A binder for this site on the DUF86 domain-containing protein from an unclassified Agreia faces a mixed chemical surface. The site is largely helical, with nonpolar side chains lying among acidic and basic ones, so covering it means displacing water from charged groups as well as greasy ones. All structures and binding effects here are computed estimates, and none has been tested experimentally.

Target sequence, possibly one domain of the protein: MTDEQRARFRAIDPDDARPAQLKVSVTAELVMHMQELVVDSAAIVEAGADVFLSDGGRLARHAADAIIIKFHELADRMPMEVQERHPDISWTDLRGMRNRLGHNYRQTDYRIVWTTLTKDLPAIAASVRGES

Starting binder, a 124-residue nanobody: QVQLVESGGGLVQAGDSLRLACAASGIFFTIEVNGWFRQAPGKEREYIARINFSGDEIYYADSVKGRYTISRDNAKNTAYLQMNSLKPEDTANYYCAAVHFGYDLTDEEDFKYWGQGTQVTVSS

This is the structural model for those sequences.
């Protein structure tokens, strides 16, 4: 097998010299999913805090919990070098929030969840957007 | 990281009032519980007040009850300590503290974030 023939059969080699812009990095995928979760929260946010906190807002509160848990899972997978570039983000509290919401939702003050959806998640997603 | 910055300290006369502010900054910093502490020279740090996110669960130490009022403005991520009828015994370095997720009864060791402190000096 010639070197030229070998090169033709290496089209799926992960170390291939293909242009880097054809690969989506792990960090870029995490950032895109964070932005998607902020978009998903828009229907909850658009309905307003009064609806969210009302008896009729129970499903929206479950959806908010799921969105926040998933967002924190993405943050937990963020490479350490990326975390170090964003010291204004409390990465350890992001990790802790996932565990709290997953195990203690009945004790959750949903006014804090509302602030998390409307303020914290959009700010975090915007802060890391340059990493994609 | 969350940063807490106290302001409003200074030198005042006995009987005067001061308002301390604790501004929180950082991207992920929804604060469930804010607390105030003080430490006079040569004394242990005293836990003097706390307030939860909603403002409906508040604690005061007996030493300041009736003279101090804690409050918060969640839109500004700022907690306040209004100190009235100040006495020379209130002279101390005042520290603001916070925890992102806390419980209704938050002990001193539960506070994760601390300010650098602001000096309050009350002369007779």
């Amino acid at each position: 097998m010639t070197d030229e023939q070998r090169a033709r059969f290496r089209a799926i080699d992960p170390d291939d010299a293909r242009p880097a812009q054809l690969k989506v990095s792990v960090t870029a995928e995490l950032v895109m999913h964070m932005q998607e979760l902020v978009v998903d929260s828009a229907a909850i946010v658009e309905a307003g805090a009064d609806v969210f906190l009302s008896d009729g807002g129970r499903l929206a509160r479950h959806a908010a919990d799921a969105i926040i848990i998933k967002f924190h899972e993405l943050a937990d997978r963020m490479p350490m070098e990326v975390q170090e570039r964003h010291p204004d983000i409390s990465w350890t509290d992001l990790r802790g929030m996932r565990n709290r919401l997953g195990h203690n939702y009945r004790q959750t003050d949903y006014r804090i969840v509302w602030t998390t959806l409307t303020k914290d998640l959009p700010a975090i997603a915007a802060s890391v957007r340059g990493e994609s | 990281q969350v940063q807490l910055v106290e302001s409003g300290g200074g030198l005042v006369q006995a009987g005067d009032s001061l308002r301390l502010a604790c501004a929180a900054s950082g991207i992920f910093f929804t604060i469930e519980v804010n607390g105030w502490f003080r430490q006079a020279p040569g004394k242990e740090r005293e836990y003097i007040a706390r307030i939860n996110f909603s403002g409906d669960e508040i604690y005061y130490a007996d030493s300041v009850k009736g003279r101090y009022t804690i409050s918060r403005d969640n839109a500004k991520n700022t907690a306040y300590l209004q100190m009235n009828s100040l006495k020379p015994e209130d002279t101390a370095n005042y520290y603001c503290a916070a925890v992102h997720f806390g419980y209704d009864l938050t002990d001193e060791e539960d506070f994760k974030y601390w300010g650098q402190g602001t000096q309050v000096t009350v002369s007779s």

Numbering runs sequentially along each chain rather than by an antibody scheme. Swaps are always in the binder, and the target's residues are marked as such.

With aspartate in place of Phe29 in CDR1 and tyrosine in place of Phe101 in CDR3, does the design retain less predicted affinity than the start, which has no reliable modelled position on the target?

Result: No, it is predicted to hold far more and becomes the current lead. Asp29 forms a salt bridge with target Lys119, despite the like charge of target Asp120 nearby. Tyr101 rests against target Met97 and Ile112 and hydrogen-bonds to target Thr116. The added polar groups may fix the binder's orientation, but neither swap can be credited alone.

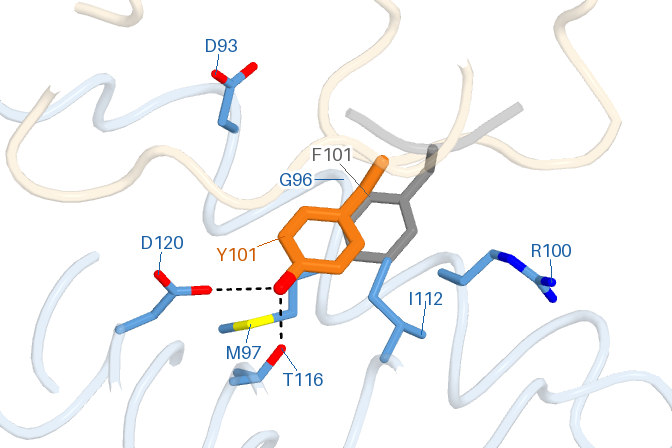
Tyrosine in place of Phe101 near target Met97, Ile112 and Thr116, with the old side chain gray, the new one orange and target residues blue. The close-ups each come from a single predicted structure, whose polar contacts are dashed; the text goes by what most predictions agree on, which may be fewer bonds.

Is affinity expected to rise or fall with leucine in place of Asp29, isoleucine in place of Thr30 and histidine in place of Tyr103? Asp29 pairs with target Lys119, Thr30 touches target Ile112 and Thr115 and hydrogen-bonds to target Asp120, and Tyr103 in CDR3 meets target Arg100.

Result: Expected to fall steeply, with no dependable complex emerging. Removing polar bonding groups from CDR1 may contribute, although the swaps cannot be separated.

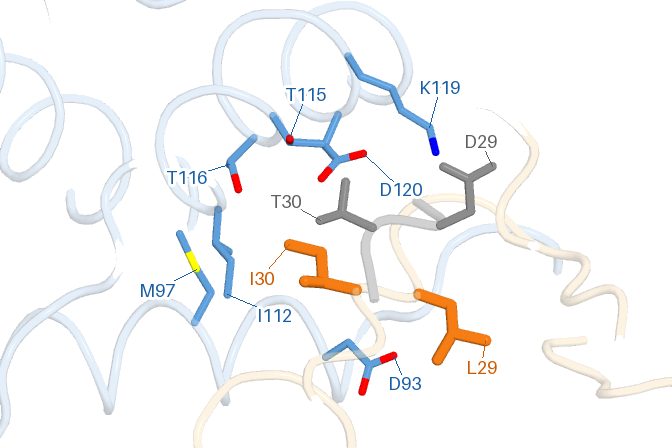
Isoleucine in place of Thr30 and leucine in place of Asp29, near target Ile112, Lys119 and Asp120.

Do tyrosine in place of Phe28, tyrosine in place of Asp29 and asparagine in place of His100 make a better, worse or equivalent binder in the model? Phe28 in CDR1 nestles among target Asp93, Leu94, Met97, Asp120 and Ile124, Asp29 has its salt bridge, and His100 in CDR3 touches target Asp93.

Result: A worse binder, by prediction. Tyr28 gains a hydrogen bond to target His72 but loses target Met97, Tyr29 touches target Leu94, and Asn100 hydrogen-bonds to target Asp93. Binder Glu32 loses its packing against target Arg100, and binder Lys112 its bond to target Ser90. The new bonds apparently do not repay the disturbance.

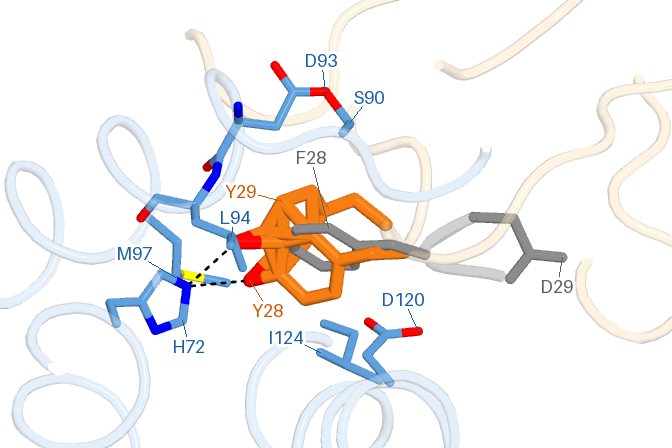
Tyrosine in place of both Phe28 and Asp29, near target His72, Leu94 and Met97.

Ser54 in CDR2 hydrogen-bonds to target Asp109. Does a design with histidine in place of Ser54 retain less computed affinity than the current lead?

Result: Yes, it is expected to retain less. His54 instead lies against target Arg111 and hydrogen-bonds to it. The larger ring may fit less comfortably in this setting, but the contacts alone do not explain the loss.

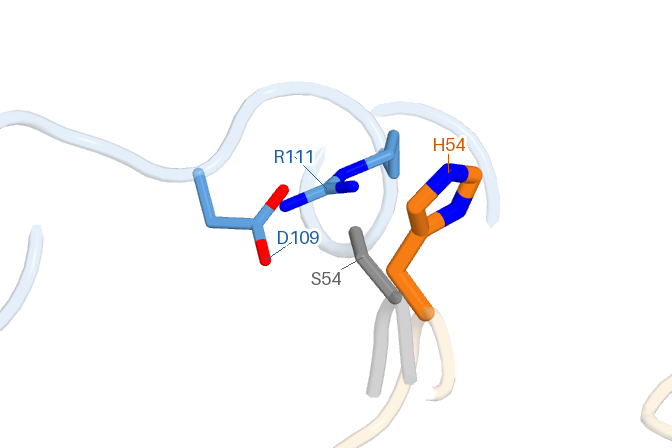
Histidine in place of Ser54, near target Asp109 and Arg111.

Is a design with arginine in place of Phe53, phenylalanine in place of Tyr101 and proline in place of Tyr113 predicted to gain or lose affinity? Phe53 in CDR2 covers target Arg111 and Ile112, Tyr101 meets target Met97, Ile112 and Thr116, and Tyr113 in CDR3 hydrogen-bonds to target Ser90 and Asp93.

Result: Predicted to lose a great deal, and its placement becomes uncertain. Plausible causes include a positive charge beside target Arg111, the missing hydroxyls and proline's constraint on the backbone.

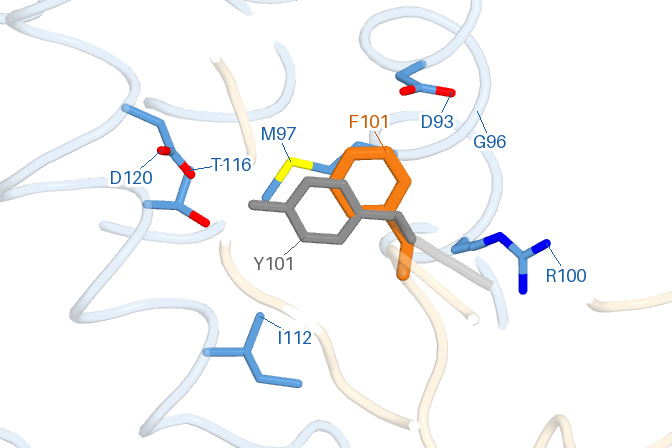
Phenylalanine in place of Tyr101, near target Met97, Ile112 and Thr116.

Is the modelled binder better, worse or equivalent with alanine in place of Phe28 and glutamate in place of Phe53? The first ring contacts the patch around target Leu94, Met97 and Ile124, and the second contacts target Arg111 and Ile112.

Result: Predicted to be far worse, with no settled binding geometry. Glutamate could in principle pair with arginine, but losing both rings probably removes too much nonpolar contact.

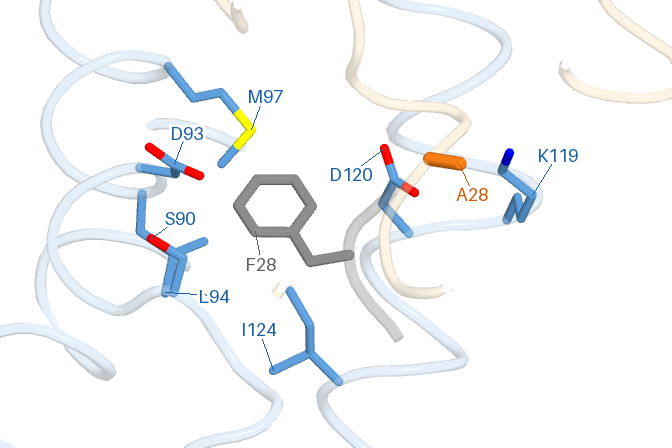
Alanine in place of Phe28, overlaid on the earlier design's pose near target Leu94, Met97 and Ile124.

Does less predicted affinity remain with glutamine in place of Glu32, leucine in place of Phe53 and glutamine in place of Gly102? Glu32 in CDR1 forms a salt bridge with target Arg100 and touches target Ile112, Phe53 covers target Arg111 and Ile112, and Gly102 in CDR3 grazes target Arg100.

Result: Yes, far less is predicted, and no convincing complex forms. The lost charge, the lost ring or crowding where glycine sat could each be responsible.

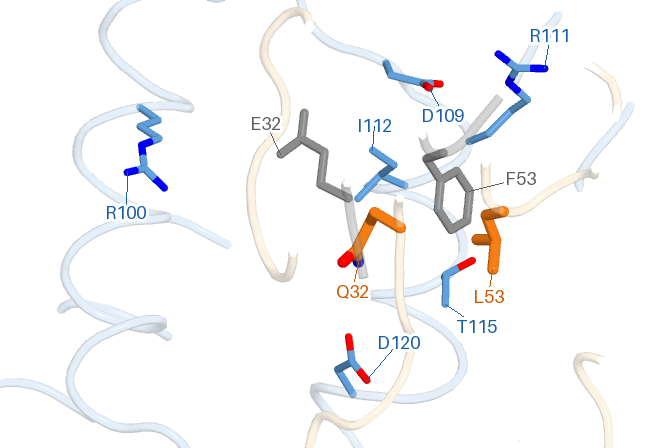
Leucine in place of Phe53 and glutamine in place of Glu32, near target Arg100, Arg111 and Ile112.

Thr30 sits against target Ile112 and Thr115 while hydrogen-bonding to target Asp120. Does arginine in place of Thr30 raise or lower the predicted affinity?

Result: It is predicted to lower it sharply, leaving the binder without a clear docking position. This swap comes alone, so the effect belongs to position 30. Although its charge complements target Asp120, arginine is probably too long for the space threonine occupies.

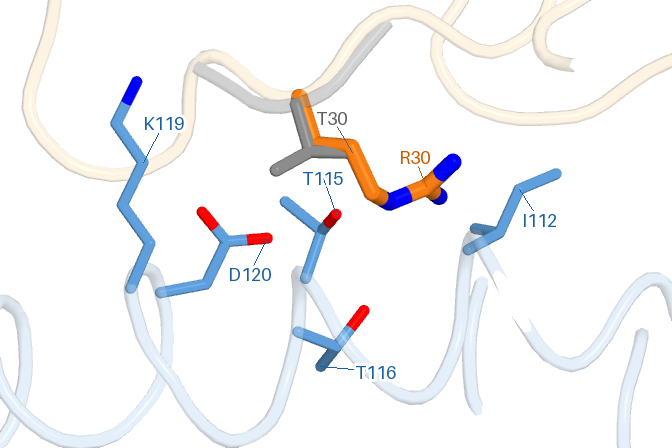
Arginine in place of Thr30, near target Ile112, Thr115 and Asp120.

Asp29 pairs with target Lys119, and Tyr113 bonds to target Ser90 and Asp93. Are valine in place of Asp29 and histidine in place of Tyr113 expected to give a better, worse or equivalent binder?

Result: About equivalent in the model, so the current lead stays. Val29 hydrogen-bonds to target Asp120 through the backbone, His113 keeps the bond to target Asp93, and binder Asn77 picks up target Lys119. Binder Lys112 loses its bonds to target Ser90 and Thr92. Gains and losses seem to cancel, suggesting that the Asp29 salt bridge is replaceable.

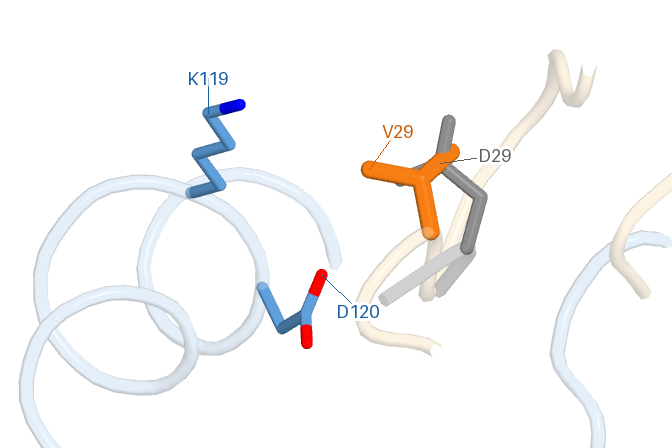
Valine in place of Asp29, near target Lys119 and Asp120.

Phe53 lies against target Arg111 and Ile112, and His100 against target Asp93. Does the design retain less modelled affinity with tyrosine in place of Phe53 and lysine in place of His100?

Result: Yes, computed affinity is lower. Tyr53 keeps the ring contacts and adds a hydrogen bond to target Thr115, while Lys100 touches target Asp93 without forming a salt bridge. Binder Tyr101 and Lys112 lose their bonds to target Thr116 and Ser90, respectively. Lysine may unsettle CDR3, though its effect is not isolated.

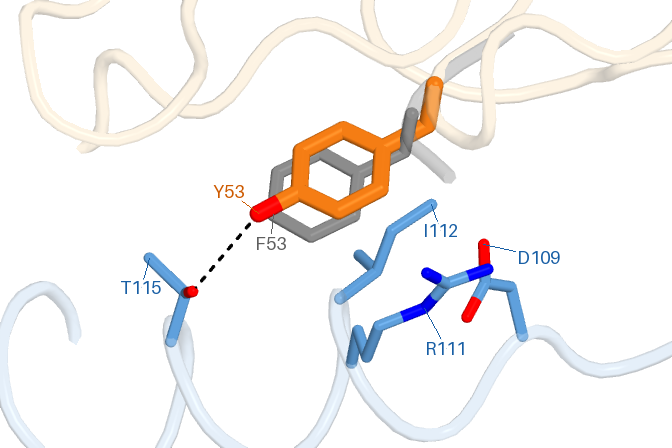
Tyrosine in place of Phe53, near target Arg111, Ile112 and Thr115.

Is affinity expected to be gained or lost with tyrosine in place of Phe28 and serine in place of Thr30? Phe28 occupies the patch around target Leu94 and Met97, and Thr30 meets target Ile112, Thr115 and Asp120.

Result: Expected to be lost, by a wide margin, and the modelled arrangement is unreliable. Both swaps look conservative, but adding a hydroxyl among nonpolar groups and removing threonine's methyl may spoil a close fit.

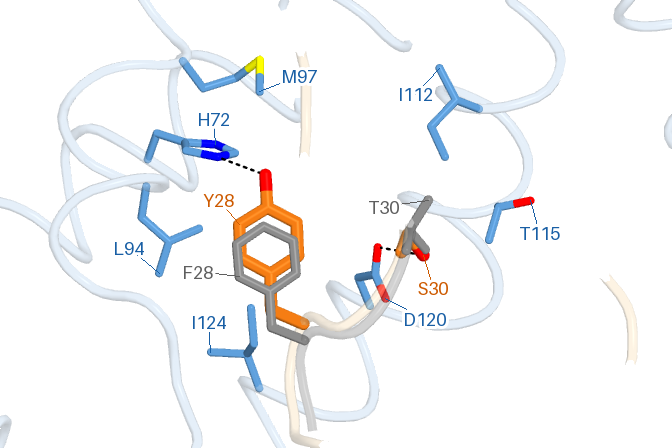
Tyrosine in place of Phe28 and serine in place of Thr30, near target Leu94, Met97, Ile112 and Asp120.

Phe28 and Tyr101 both touch target Met97, reaching also to target Ile124 and Ile112, respectively. Is a binder with isoleucine in place of Phe28 and leucine in place of Tyr101 predicted to be better, worse or equivalent?

Result: Expected to be much worse, with no trustworthy fit. Branched side chains keep the greasy character but presumably cannot reproduce the reach of flat rings or tyrosine's hydrogen bonding.

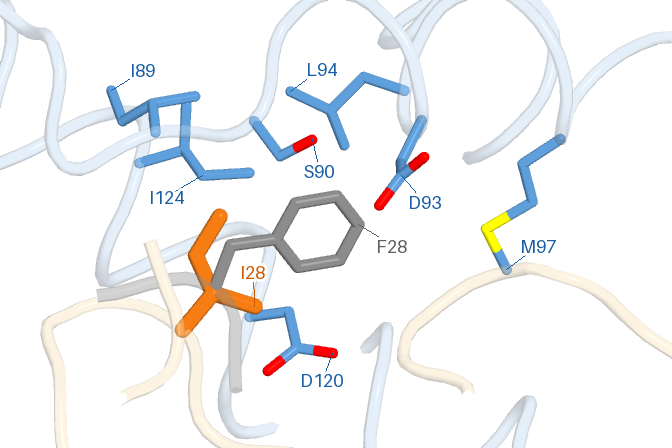
Isoleucine in place of Phe28, near target Leu94, Met97 and Ile124.

Is less computed affinity retained with tyrosine in place of Phe53, histidine in place of Ser54 and serine in place of Glu109? Phe53 covers target Arg111 and Ile112, Ser54 bonds to target Asp109, and binder Glu109 in CDR3 has no lasting target contact.

Result: No, more is predicted, and all three swaps pass into the current lead. Tyr53 adds a hydrogen bond to target Thr115, and His54 bonds to target Asp109 while touching target Arg111. Binder Tyr101 leaves target Ile112 and Thr116 and bonds to the backbone of target Asp93. Each CDR2 swap appears earlier in a poorer design, so they may help each other, or Ser109 may act indirectly.

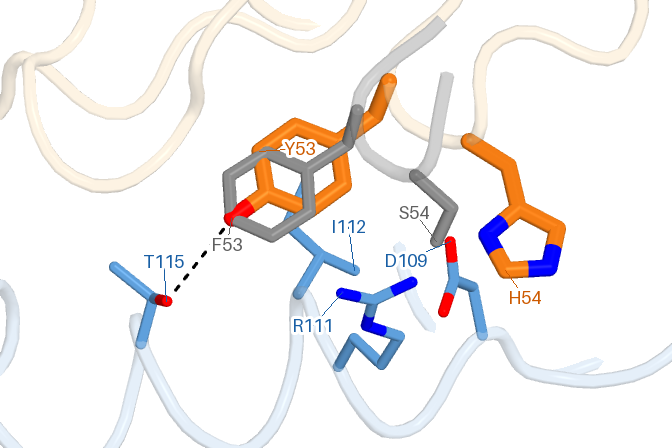
Tyrosine in place of Phe53 and histidine in place of Ser54, near target Asp109, Arg111, Ile112 and Thr115.

Thr106 in CDR3 makes no consistent contact with the target. Is the design expected to gain or lose affinity with serine in place of Thr106?

Result: Expected to lose heavily, as the binder can no longer be placed with confidence. Contacts do not explain this, though threonine might support the loop's shape.

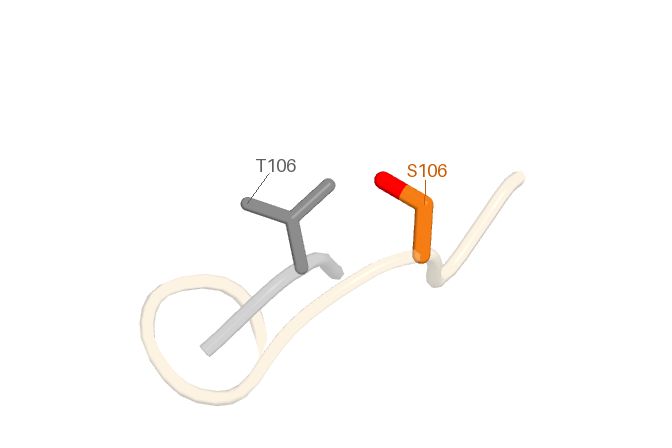
Serine in place of Thr106, with no target residue near enough to draw.

Do aspartate in place of Thr30, tryptophan in place of Tyr53 and phenylalanine in place of Tyr113 make the modelled binder better, worse or equivalent? Their present hydrogen bonds run from Thr30 to target Arg100 and Asp120, from Tyr53 to target Thr115, and from Tyr113 to target Ser90 and Asp93.

Result: Far worse by prediction, with no well-defined complex. Aspartate may repel target Asp120, and both aromatic swaps remove hydroxyls, so several causes are possible.

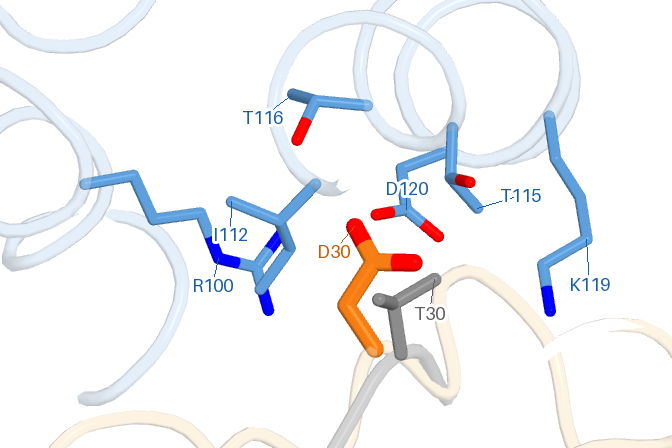
Aspartate in place of Thr30, overlaid on the earlier design's pose near target Arg100, Thr115 and Asp120.

Glu57 in CDR2 has no persistent partner on the target. Does aspartate in place of Glu57 leave less predicted affinity than the current lead has?

Result: Yes, much less is expected, and the docking becomes doubtful. The side chain merely shortens and keeps its charge, and the contacts offer no explanation.

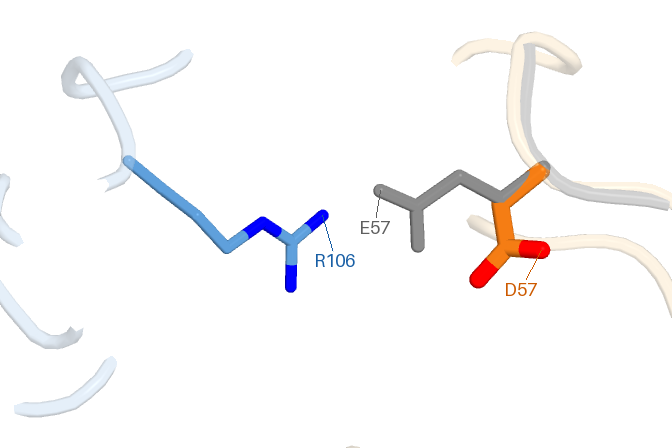
Aspartate in place of Glu57, overlaid on the earlier design's pose near target Arg106.

Ile31 in CDR1 only brushes target Arg100. Is leucine in place of Ile31 expected to add affinity or cost it?

Result: Likely to add it, according to the model, and this design becomes the current lead. Leu31 lightly touches target Arg100 and Ile112, while binder His54 loses contact with target Asp109. Such faint new contact hardly explains the gain, but moving the side chain's branch away from the backbone may let CDR1 settle better.

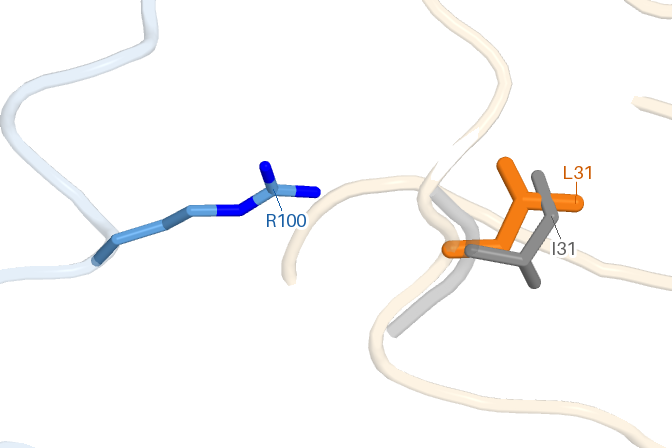
Leucine in place of Ile31, near target Arg100.

Asp29 pairs with target Lys119, and Tyr53 engages target Arg111, Ile112 and Thr115. With leucine in place of Asp29 and glycine in place of Tyr53, is the modelled binder better, worse or equivalent?

Result: Predicted to be much worse, with no credible bound arrangement. Since position 29 tolerates valine in an earlier design, the missing ring is a reasonable suspect, although leucine may also do harm.

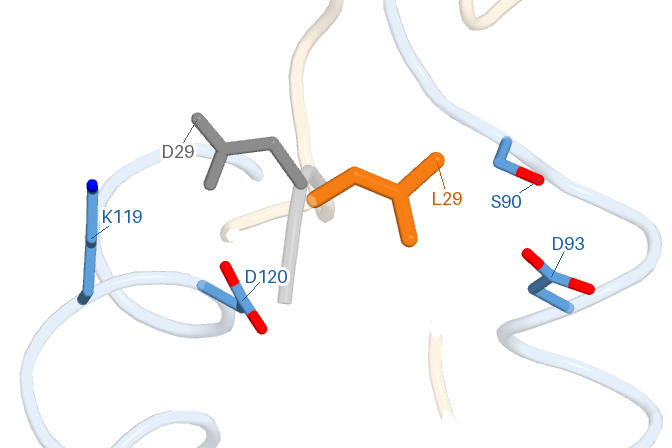
Leucine in place of Asp29, near target Lys119 and Asp120.

The best design overall is the one that introduces Leu31, and it is predicted to bind far better than the start. It also carries Asp29, Tyr53, His54, Tyr101 and Ser109.

Final sequence: QVQLVESGGGLVQAGDSLRLACAASGIFDTLEVNGWFRQAPGKEREYIARINYHGDEIYYADSVKGRYTISRDNAKNTAYLQMNSLKPEDTANYYCAAVHYGYDLTDESDFKYWGQGTQVTVSS

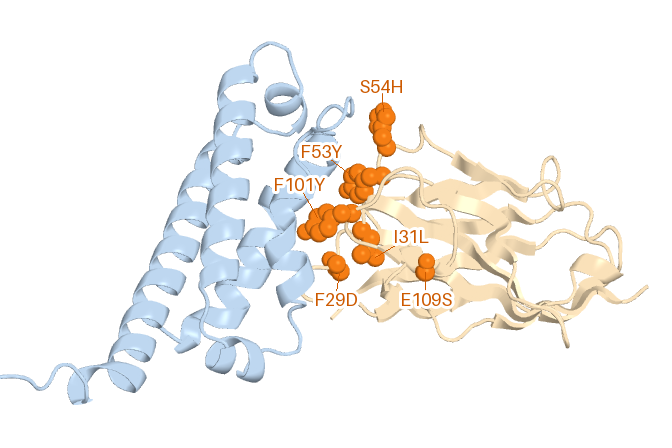
The whole final complex, with the target pale blue, the binder pale orange and side chains that differ from the start as orange spheres.

The predictions favor a binder that lays aromatic rings on this target's nonpolar patches. Phe28 covers target Leu94, Met97 and Ile124, Tyr101 lies along the target helix from Asp93 to Arg100, and Tyr53 covers target Arg111 and Ile112 while bonding to target Thr115. Beside them, the models prefer compact, polar threonine at position 30, facing target Asp120, and leucine at 31. Histidine at 54 is favored only in company with Tyr53 and Ser109.

Polar partners surround these rings in the final model. Glu32 pairs with target Arg106, and His100, Lys112 and Tyr113 gather around target Asp93. Asp29 pairs with target Lys119, although that bridge appears optional.

The predictions argue against a long side chain at position 30 and, from combined swaps only, against removing the rings at 28, 53 and 101, adding a hydroxyl at 28, or setting new charges beside like ones. They also favor keeping Glu57 and Thr106, where even conservative swaps away from steady target contact carry a large modelled cost.